Researcher: The target is an RHS repeat-associated core domain-containing protein from Pseudomonadota.

Target sequence: DPIGLRGGLNLYQYAPNPVNWIDPLGLKCGQPEWTNHGYKHFPPKNKSWKDIIKSTKSGPAKYSPDIDIKTLEYDVFNTGTPVTNGKPWKVKDMGKVIGASEGKESQWVRVELSGGTIHGHPISIDEFRRLTTS

Starting binder: PPERPPIERISNPRMRIYWMRVNRLMNIVAILMQSTKKDPRAQRRLEKIWVILQQIKQFLLSQ

Backbone model:
């Protein structure tokens, strides 16, 4: 069958990340795959929390060591507030310190859809306010 | 206090159908973003489509 049904069936085999994207009933919101983003926002193992916070003044934001980052970022993407700047991003006030950004502890998270996958990081209260201002 | 899943908050059956169709379209958009990662023009267009679909979902939840 050079051009028939086998060609059509093979499309499902070639689709990147096919699990859950084929939802015949449409019961789930679009659920892109998560990525660790090169571990950019993971806490270093050999630094105190105080030193991790300090490092975020000039370096990337960091989650605290006790955070399940993948689970948290899915929560933010699924239940967070859409940003107002036209980007496919979500933000959420987690109500407790979950990381550090700009040299300070942070309870706010931004998750971005980019290239068909999601990743995020802690953000400052000022950034959270800017992203939720209409 | 208990929170209802998003689809159950949509009482109108026709609006539930539209909500499910929007989810399917958003899944397709995400797949297209992955397959066109090296095409910045496609990425910008797909991101705009995603945002519009997200807005439609919010509208459906308000009905």
């Amino acid at each position: 069958d050079p051009i028939g049904l086998r060609g059509g069936l093979n499309l499902y085999q070639y689709a990147p990340n096919p699990v859950n994207w084929i939802d015949p009933l449409g019961l789930k919101c679009g659920q892109p795959e998560w990525t660790n983003h090169g571990y950019k926002h993971f806490p270093p193992k050999n630094k105190s929390w105080k030193d991790i916070i300090k490092s975020t003044k000039s370096g990337p934001a960091k989650y605290s060591p006790d955070i399940d980052i993948k689970t948290l970022e899915y929560d933010v993407f699924n239940t967070g507030t859409p940003v107002t700047n036209g980007k496919p991003w979500k933000v959420k006030d987690m109500g407790k310190v979950i990381g550090a950004s700009e040299g300070k502890e942070s309870q706010w998270v931004r998750v971005e859809l980019s290239g068909g996958t999601i990743h995020g990081h802690p953000i400052s209260i000022d950034e959270f306010r800017r992203l939720t201002t209409s | 206090p208990p929170e209802r899943p998003p689809i159950e908050r949509i009482s109108n059956p026709r609006m539930r159908i539209y909500w499910m169709r929007v989810n399917r379209l958003m899944n397709i958009v995400a797949i297209l973003m992955q397959s066109t990662k090296k095409d910045p023009r496609a990425q910008r267009r797909l991101e705009k489509i995603w945002v519009i679909l997200q807005q439609i979902k919010q509208f459906l939840l308000s009905q």

Modeller: Every structure here is computed, and each outcome is judged from the predicted interface, with nothing measured in a lab.

Researcher: The first trial makes Q43->L and W50->I in the binder's second helix. What happens?

Modeller: The modelled interface deteriorates sharply, so the starting sequence stays. Binder Q43 only grazes target G115, but W50 rests against target P32, F77, P88 and L113. The variant cannot be placed reliably. Isoleucine is probably too small to cover that nonpolar patch, though the two mutations are not separated.

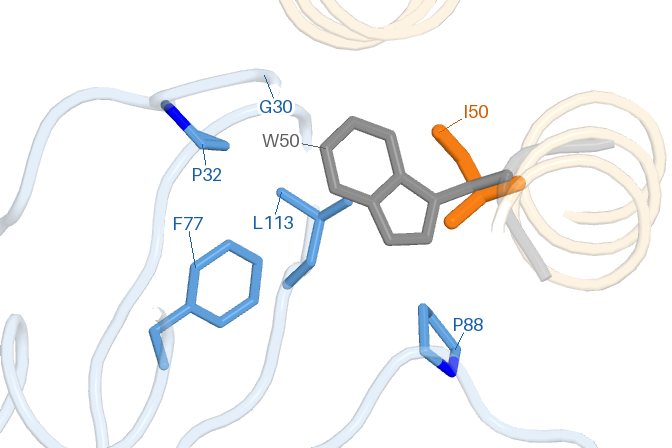
W50->I laid onto the earlier pose, with the old side chain gray, the new one orange, and target residues including P32, F77, P88 and L113 blue. Only one of the repeated predictions is pictured each time, with dashes for its possible hydrogen bonds; the description keeps to bonds found in a majority of the models.

Researcher: What about Q34->F in the first helix, with W50->T?

Modeller: That is predicted to be strongly deleterious, leaving no dependable pose. Binder Q34 hydrogen-bonds to the backbone of target G116, which a phenylalanine side chain cannot do, and small, polar threonine lacks tryptophan's broad face. Either loss could be responsible.

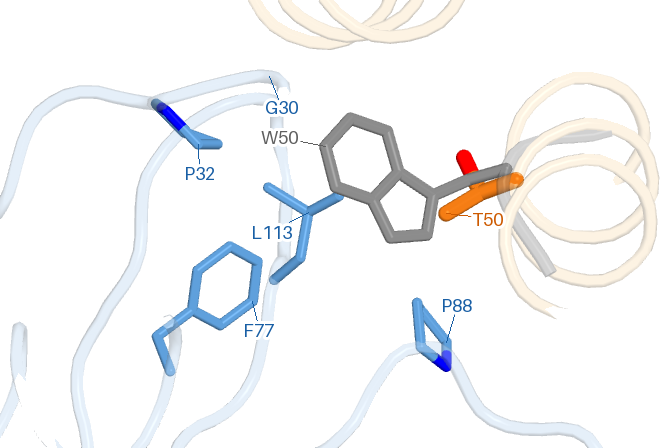
W50->T laid onto the earlier pose, near target P32, F77, P88 and L113.

Researcher: And A30->V alone, in the first helix?

Modeller: The modelled interface improves, and this becomes the parent sequence. Alanine scarcely reaches target P32 and G116, whereas valine sits against both, so its extra methyl groups plausibly fill a gap. The binder also shifts, taking its W50 away from target P32.

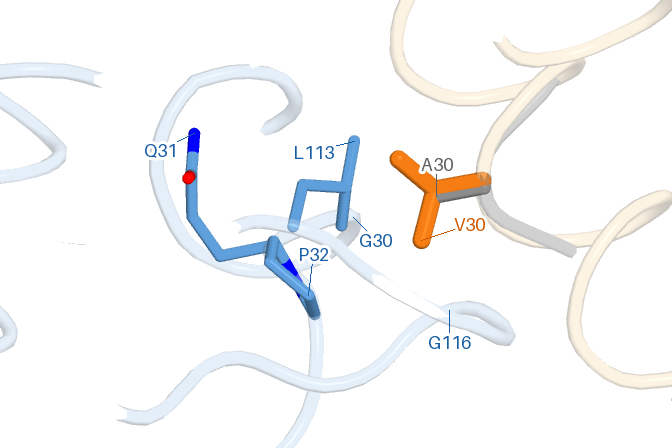
A30->V near target G30, P32 and G116, with the old binder laid onto the new pose.

Researcher: How do Q54->S and Q55->H fare in the second helix?

Modeller: The pair is predicted to be beneficial and is carried forward. Serine gives up most of glutamine's contact with target P82. Position 55, previously without a stable partner, now lays a histidine against that proline and hydrogen-bonds to the backbone of target V83.

As the pose adjusts, binder E3 gains a salt bridge to target K92, binder V30 and I31 meet target G30, and the valine leaves target G116. A small residue beside a polar ring may suit this surface, but neither earns the credit alone.

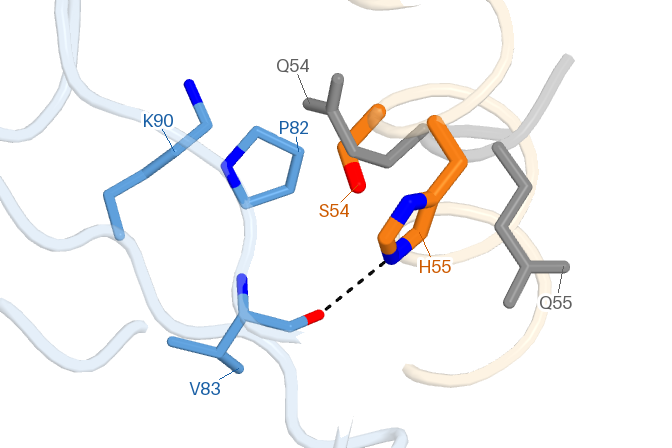
Q54->S and Q55->H beside target P82, V83 and K90.

Researcher: What does E47->Q do, in the same helix?

Modeller: The modelled interaction gets much weaker, so the glutamate stays. Binder E47 lies against target P88, and the variant has no trustworthy placement. Glutamine is nearly the same size but uncharged, which suggests the charge matters, although a contact with proline does not explain why.

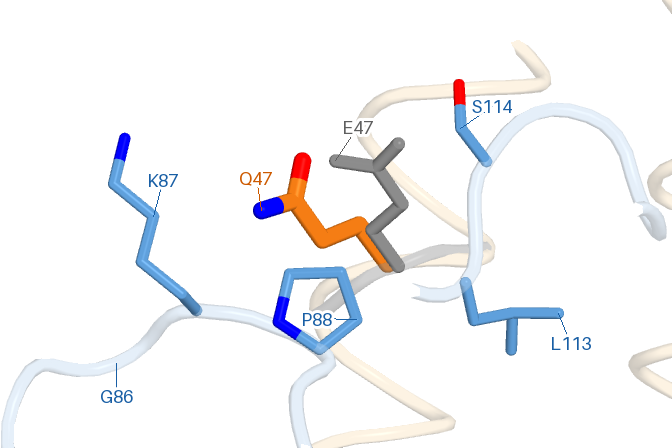
E47->Q laid onto the earlier pose, near target K87, P88 and L113.

Researcher: Next come P6->Q in a loop, R24->I in the first helix and A42->I in the second. What is the result?

Modeller: The modelled interaction gets stronger, and all three join the parent sequence. Binder P6 has no lasting contact, while glutamine touches target T79 and hydrogen-bonds to its backbone. Binder position 24 moves from target D23 to W21, a reasonable partner for nonpolar isoleucine. Position 42 stays unengaged, and binder K57 gains a hydrogen bond to the backbone of target N78. The new bonds may help, but this trial isolates no single cause.

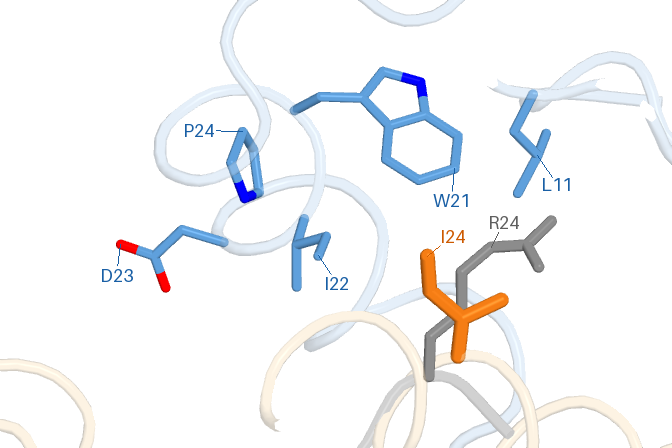
R24->I beside target W21, I22 and D23.

Researcher: Suppose the first helix takes M20->R and I24->R.

Modeller: The predicted effect is neutral, and neither is kept. Binder position 20 loses its contact with target I22, and position 24 trades target W21 for a glancing touch on D23. Those nonpolar contacts seem dispensable, hinting that the previous gain arises elsewhere.

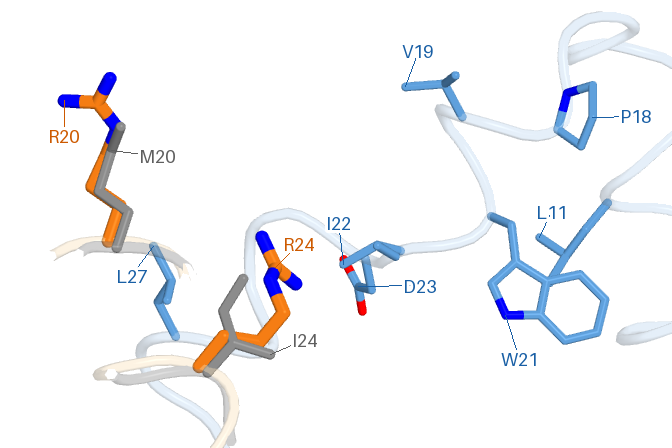
M20->R and I24->R near target W21, I22 and D23.

Researcher: What comes of M20->V, W50->M and H55->W together?

Modeller: The modelled interface deteriorates. In the parent sequence, W50 spans target F77, P88, K90 and L113, while methionine retains only L113. Tryptophan at 55 lies against target P82 and T84 but lacks the hydrogen bond to V83. Valine at 20 meets target Y12 and P18 instead of I22.

The binder shifts, with its V51 moving from target G86 to K87 and its S54 settling on target P82. These contacts apparently fail to make up for the losses.

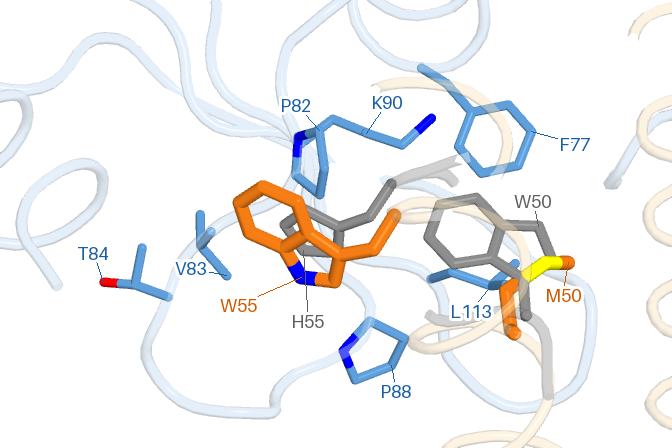
W50->M and H55->W among target F77, P82, V83, P88 and L113.

Researcher: And W50->I with H55->W?

Modeller: This pair is also predicted to be deleterious. Isoleucine keeps only target L113, and binder W55 again gains target T84 while losing the V83 bond. Binder V51 and S54 rearrange as before, and binder M33 leaves target G116. Being nonpolar seems insufficient at 50, though H55->W is shared by both trials and could contribute.

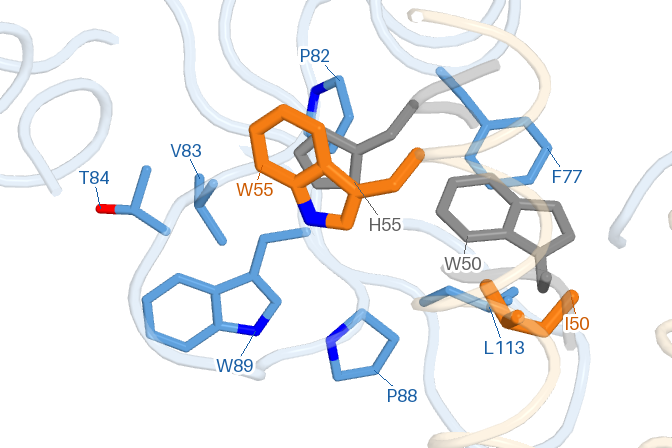
W50->I and H55->W among target F77, P82, T84, P88 and L113.

Researcher: How about V51->E, S54->W and H55->I along the second helix?

Modeller: The modelled interaction becomes far weaker, with no reliable pose to inspect. Glutamate puts a charge where valine meets target G86 and P88. Tryptophan adds bulk where serine just brushes target P82 and K90, and isoleucine's side chain cannot replace histidine's bond to target V83. Any of these might disrupt the fit.

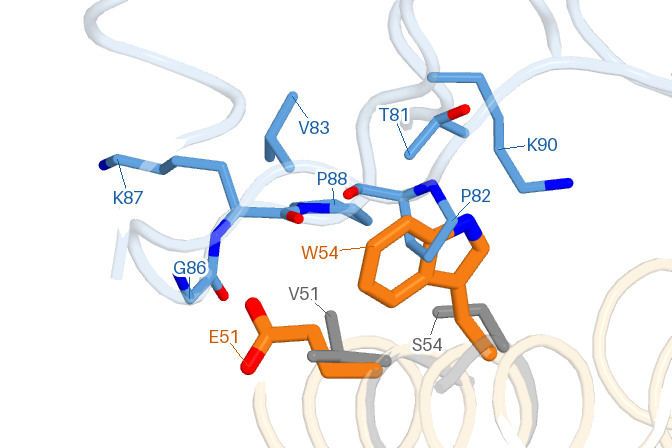
S54->W and V51->E laid onto the earlier pose, near target P82, G86, P88 and K90.

Researcher: What about S11->K in a loop, with M20->V and R45->E in the helices?

Modeller: The modelled interface is essentially unchanged, so the parent sequence stands. Binder positions 11 and 45 have no stable partner before or after, which may be why they tolerate changes of charge. Position 20 exchanges target I22 for P18, another nonpolar contact.

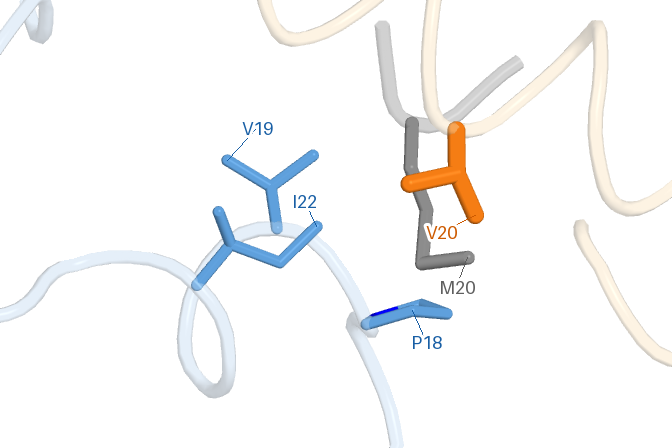
M20->V near target P18, V19 and I22.

Researcher: How does N27->H fare in the first helix?

Modeller: It is predicted to be neutral and is not adopted. Binder N27 touches target G30 and hydrogen-bonds to the backbone of target C29. Histidine keeps only the glycine contact, so the bond may contribute little, or the ring may compensate.

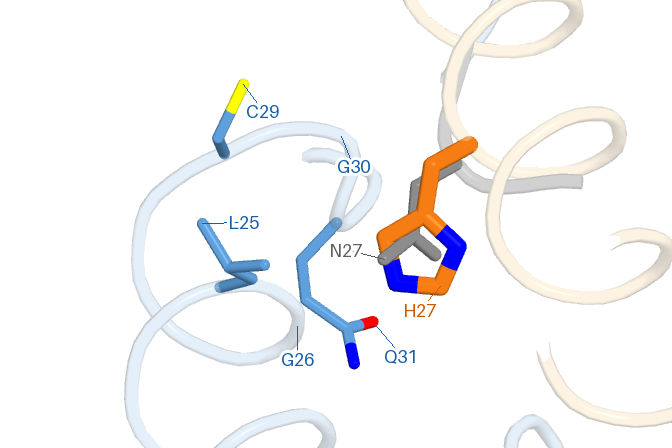
N27->H beside target C29 and G30.

Researcher: And R21->F, also in that helix?

Modeller: The modelled interaction holds about level, and arginine stays. Neither side chain engages the target consistently. An aromatic ring presumably adds little without a surface to lie against.

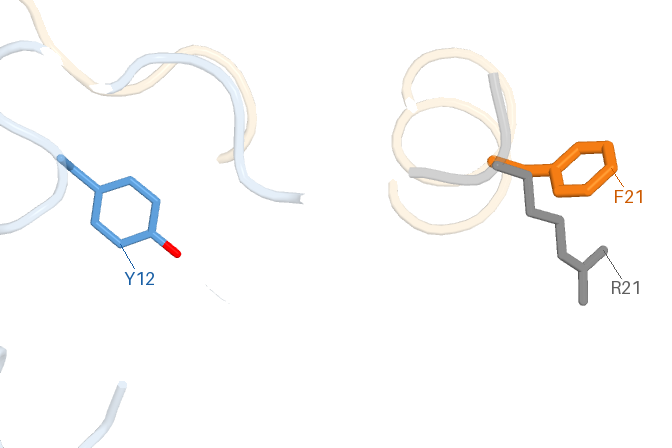
R21->F with target Y12.

Researcher: What happens with Q6->E, M20->F and R21->A?

Modeller: Together they weaken the modelled interaction. Glutamate at 6 loses both the packing and the backbone hydrogen bond at target T79, perhaps because its side chain lacks glutamine's donor group. Phenylalanine at 20 leaves target I22 and only skims L27, while position 21 remains unengaged.

The pose shifts too, and binder E3 loses its salt bridge to target K92, though it also escapes the like charge of target D75. Since positions 20 and 21 tolerate other substitutions, the loop mutation is the likeliest cause, but it is not isolated.

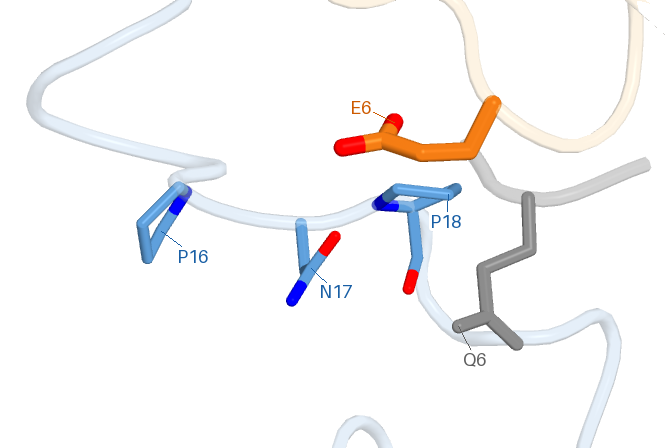
Q6->E with target P16, N17 and P18, the old binder laid onto the new pose.

Researcher: What about Q6->R and I7->L in that loop, plus H55->Y?

Modeller: The combination is predicted to be deleterious. Arginine keeps the backbone bond to target T79 but loses the packing there, and position 7 has no regular partner either way. Tyrosine preserves histidine's contacts with target P82 and V83. The binder shifts, but such modest contact changes do not clearly explain the decline.

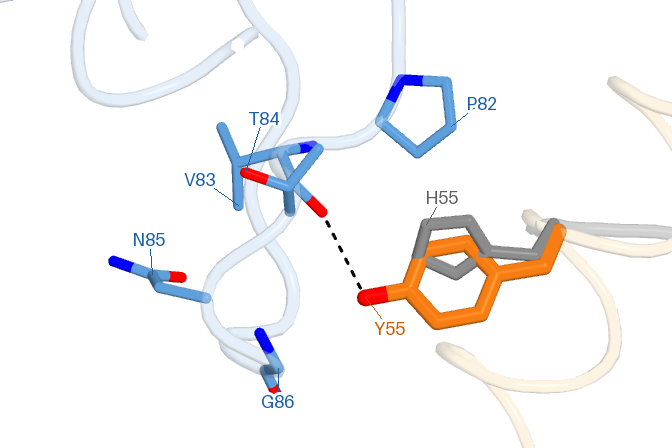
H55->Y near target P82, V83 and T84, with the old binder laid onto the new pose.

Researcher: What does M20->V do alongside S62->K, near the end of the second helix?

Modeller: The pair is predicted to be neutral, and the parent sequence is kept. Methionine at 20 rests on target I22, whereas valine finds no lasting partner this time. Binder position 62 stays unengaged as either serine or lysine. This again suggests that the contact made by position 20 contributes little.

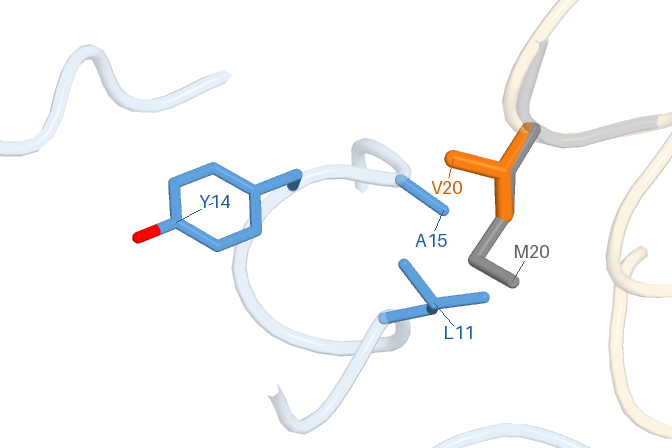
M20->V with target L11, Y14 and A15, the old binder laid onto the new pose.

Researcher: And S54->N by itself?

Modeller: The modelled interface deteriorates, so serine is retained. Serine hardly reaches target P82 and K90, while asparagine presses against both. More contact is not always better: the larger amide may crowd the site or bury polar atoms without hydrogen-bond partners.

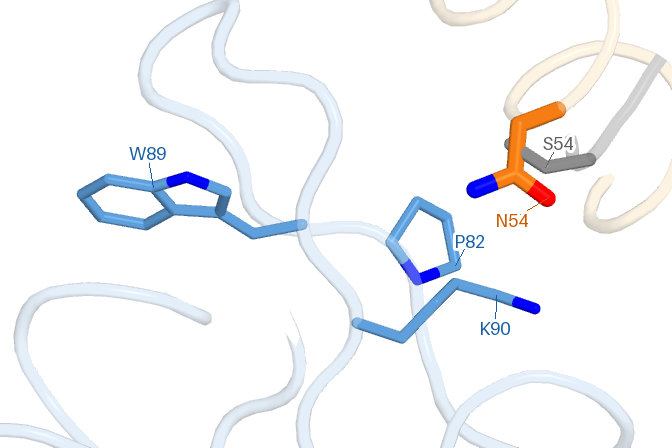
S54->N beside target P82, W89 and K90.

Researcher: Which design comes out best overall?

Modeller: It is the parent sequence carrying P6->Q, R24->I, A30->V, A42->I, Q54->S and Q55->H. Its modelled interface is far better than that of the starting binder and is predicted with confidence.

Final binder: PPERPQIERISNPRMRIYWMRVNILMNIVVILMQSTKKDPRIQRRLEKIWVILSHIKQFLLSQ

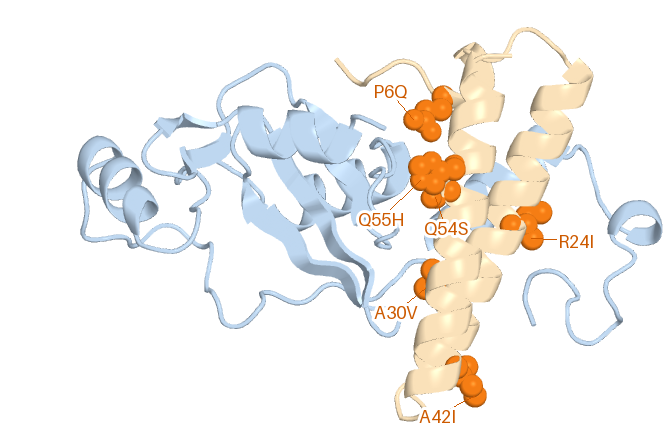
The whole final complex, with the target pale blue, the binder pale orange, and the side chains that differ from the start shown as orange spheres.

Researcher: So what does this target want from a binder?

Modeller: On the binder's second helix, the predictions favor a broad aromatic side chain at 50, where tryptophan covers target F77, P88, K90 and L113. Every variant with a smaller residue there fares worse, although each also carries another mutation. Beside it, glutamate at 47 and a small nonpolar valine at 51 both meet target P88. Further along, the preferred pairing is a small serine at 54 with histidine at 55, which lies on target P82 and hydrogen-bonds to the backbone of target V83.

On the first helix, they favor valine over alanine at 30, against target G30 and P32. Binder M33 and Q34 meet the target loop around G116, the glutamine through a backbone hydrogen bond, though neither is tested alone. In the binder's opening loop, glutamine at 6 appears to suit target T79, offering both packing and a hydrogen bond, while binder E3 pairs with target K92.

The predictions argue most directly against removing the charge at 47 or enlarging serine 54 to asparagine, since each mutation is deleterious by itself. Shrinking 50, putting a charge at 6 or 51, and replacing histidine 55 with a larger ring also look unfavorable, but only combined mutations support that. Binder positions 11, 20, 21, 24, 27, 45 and 62 each accept at least one substitution with little predicted effect, so they seem the freest to vary.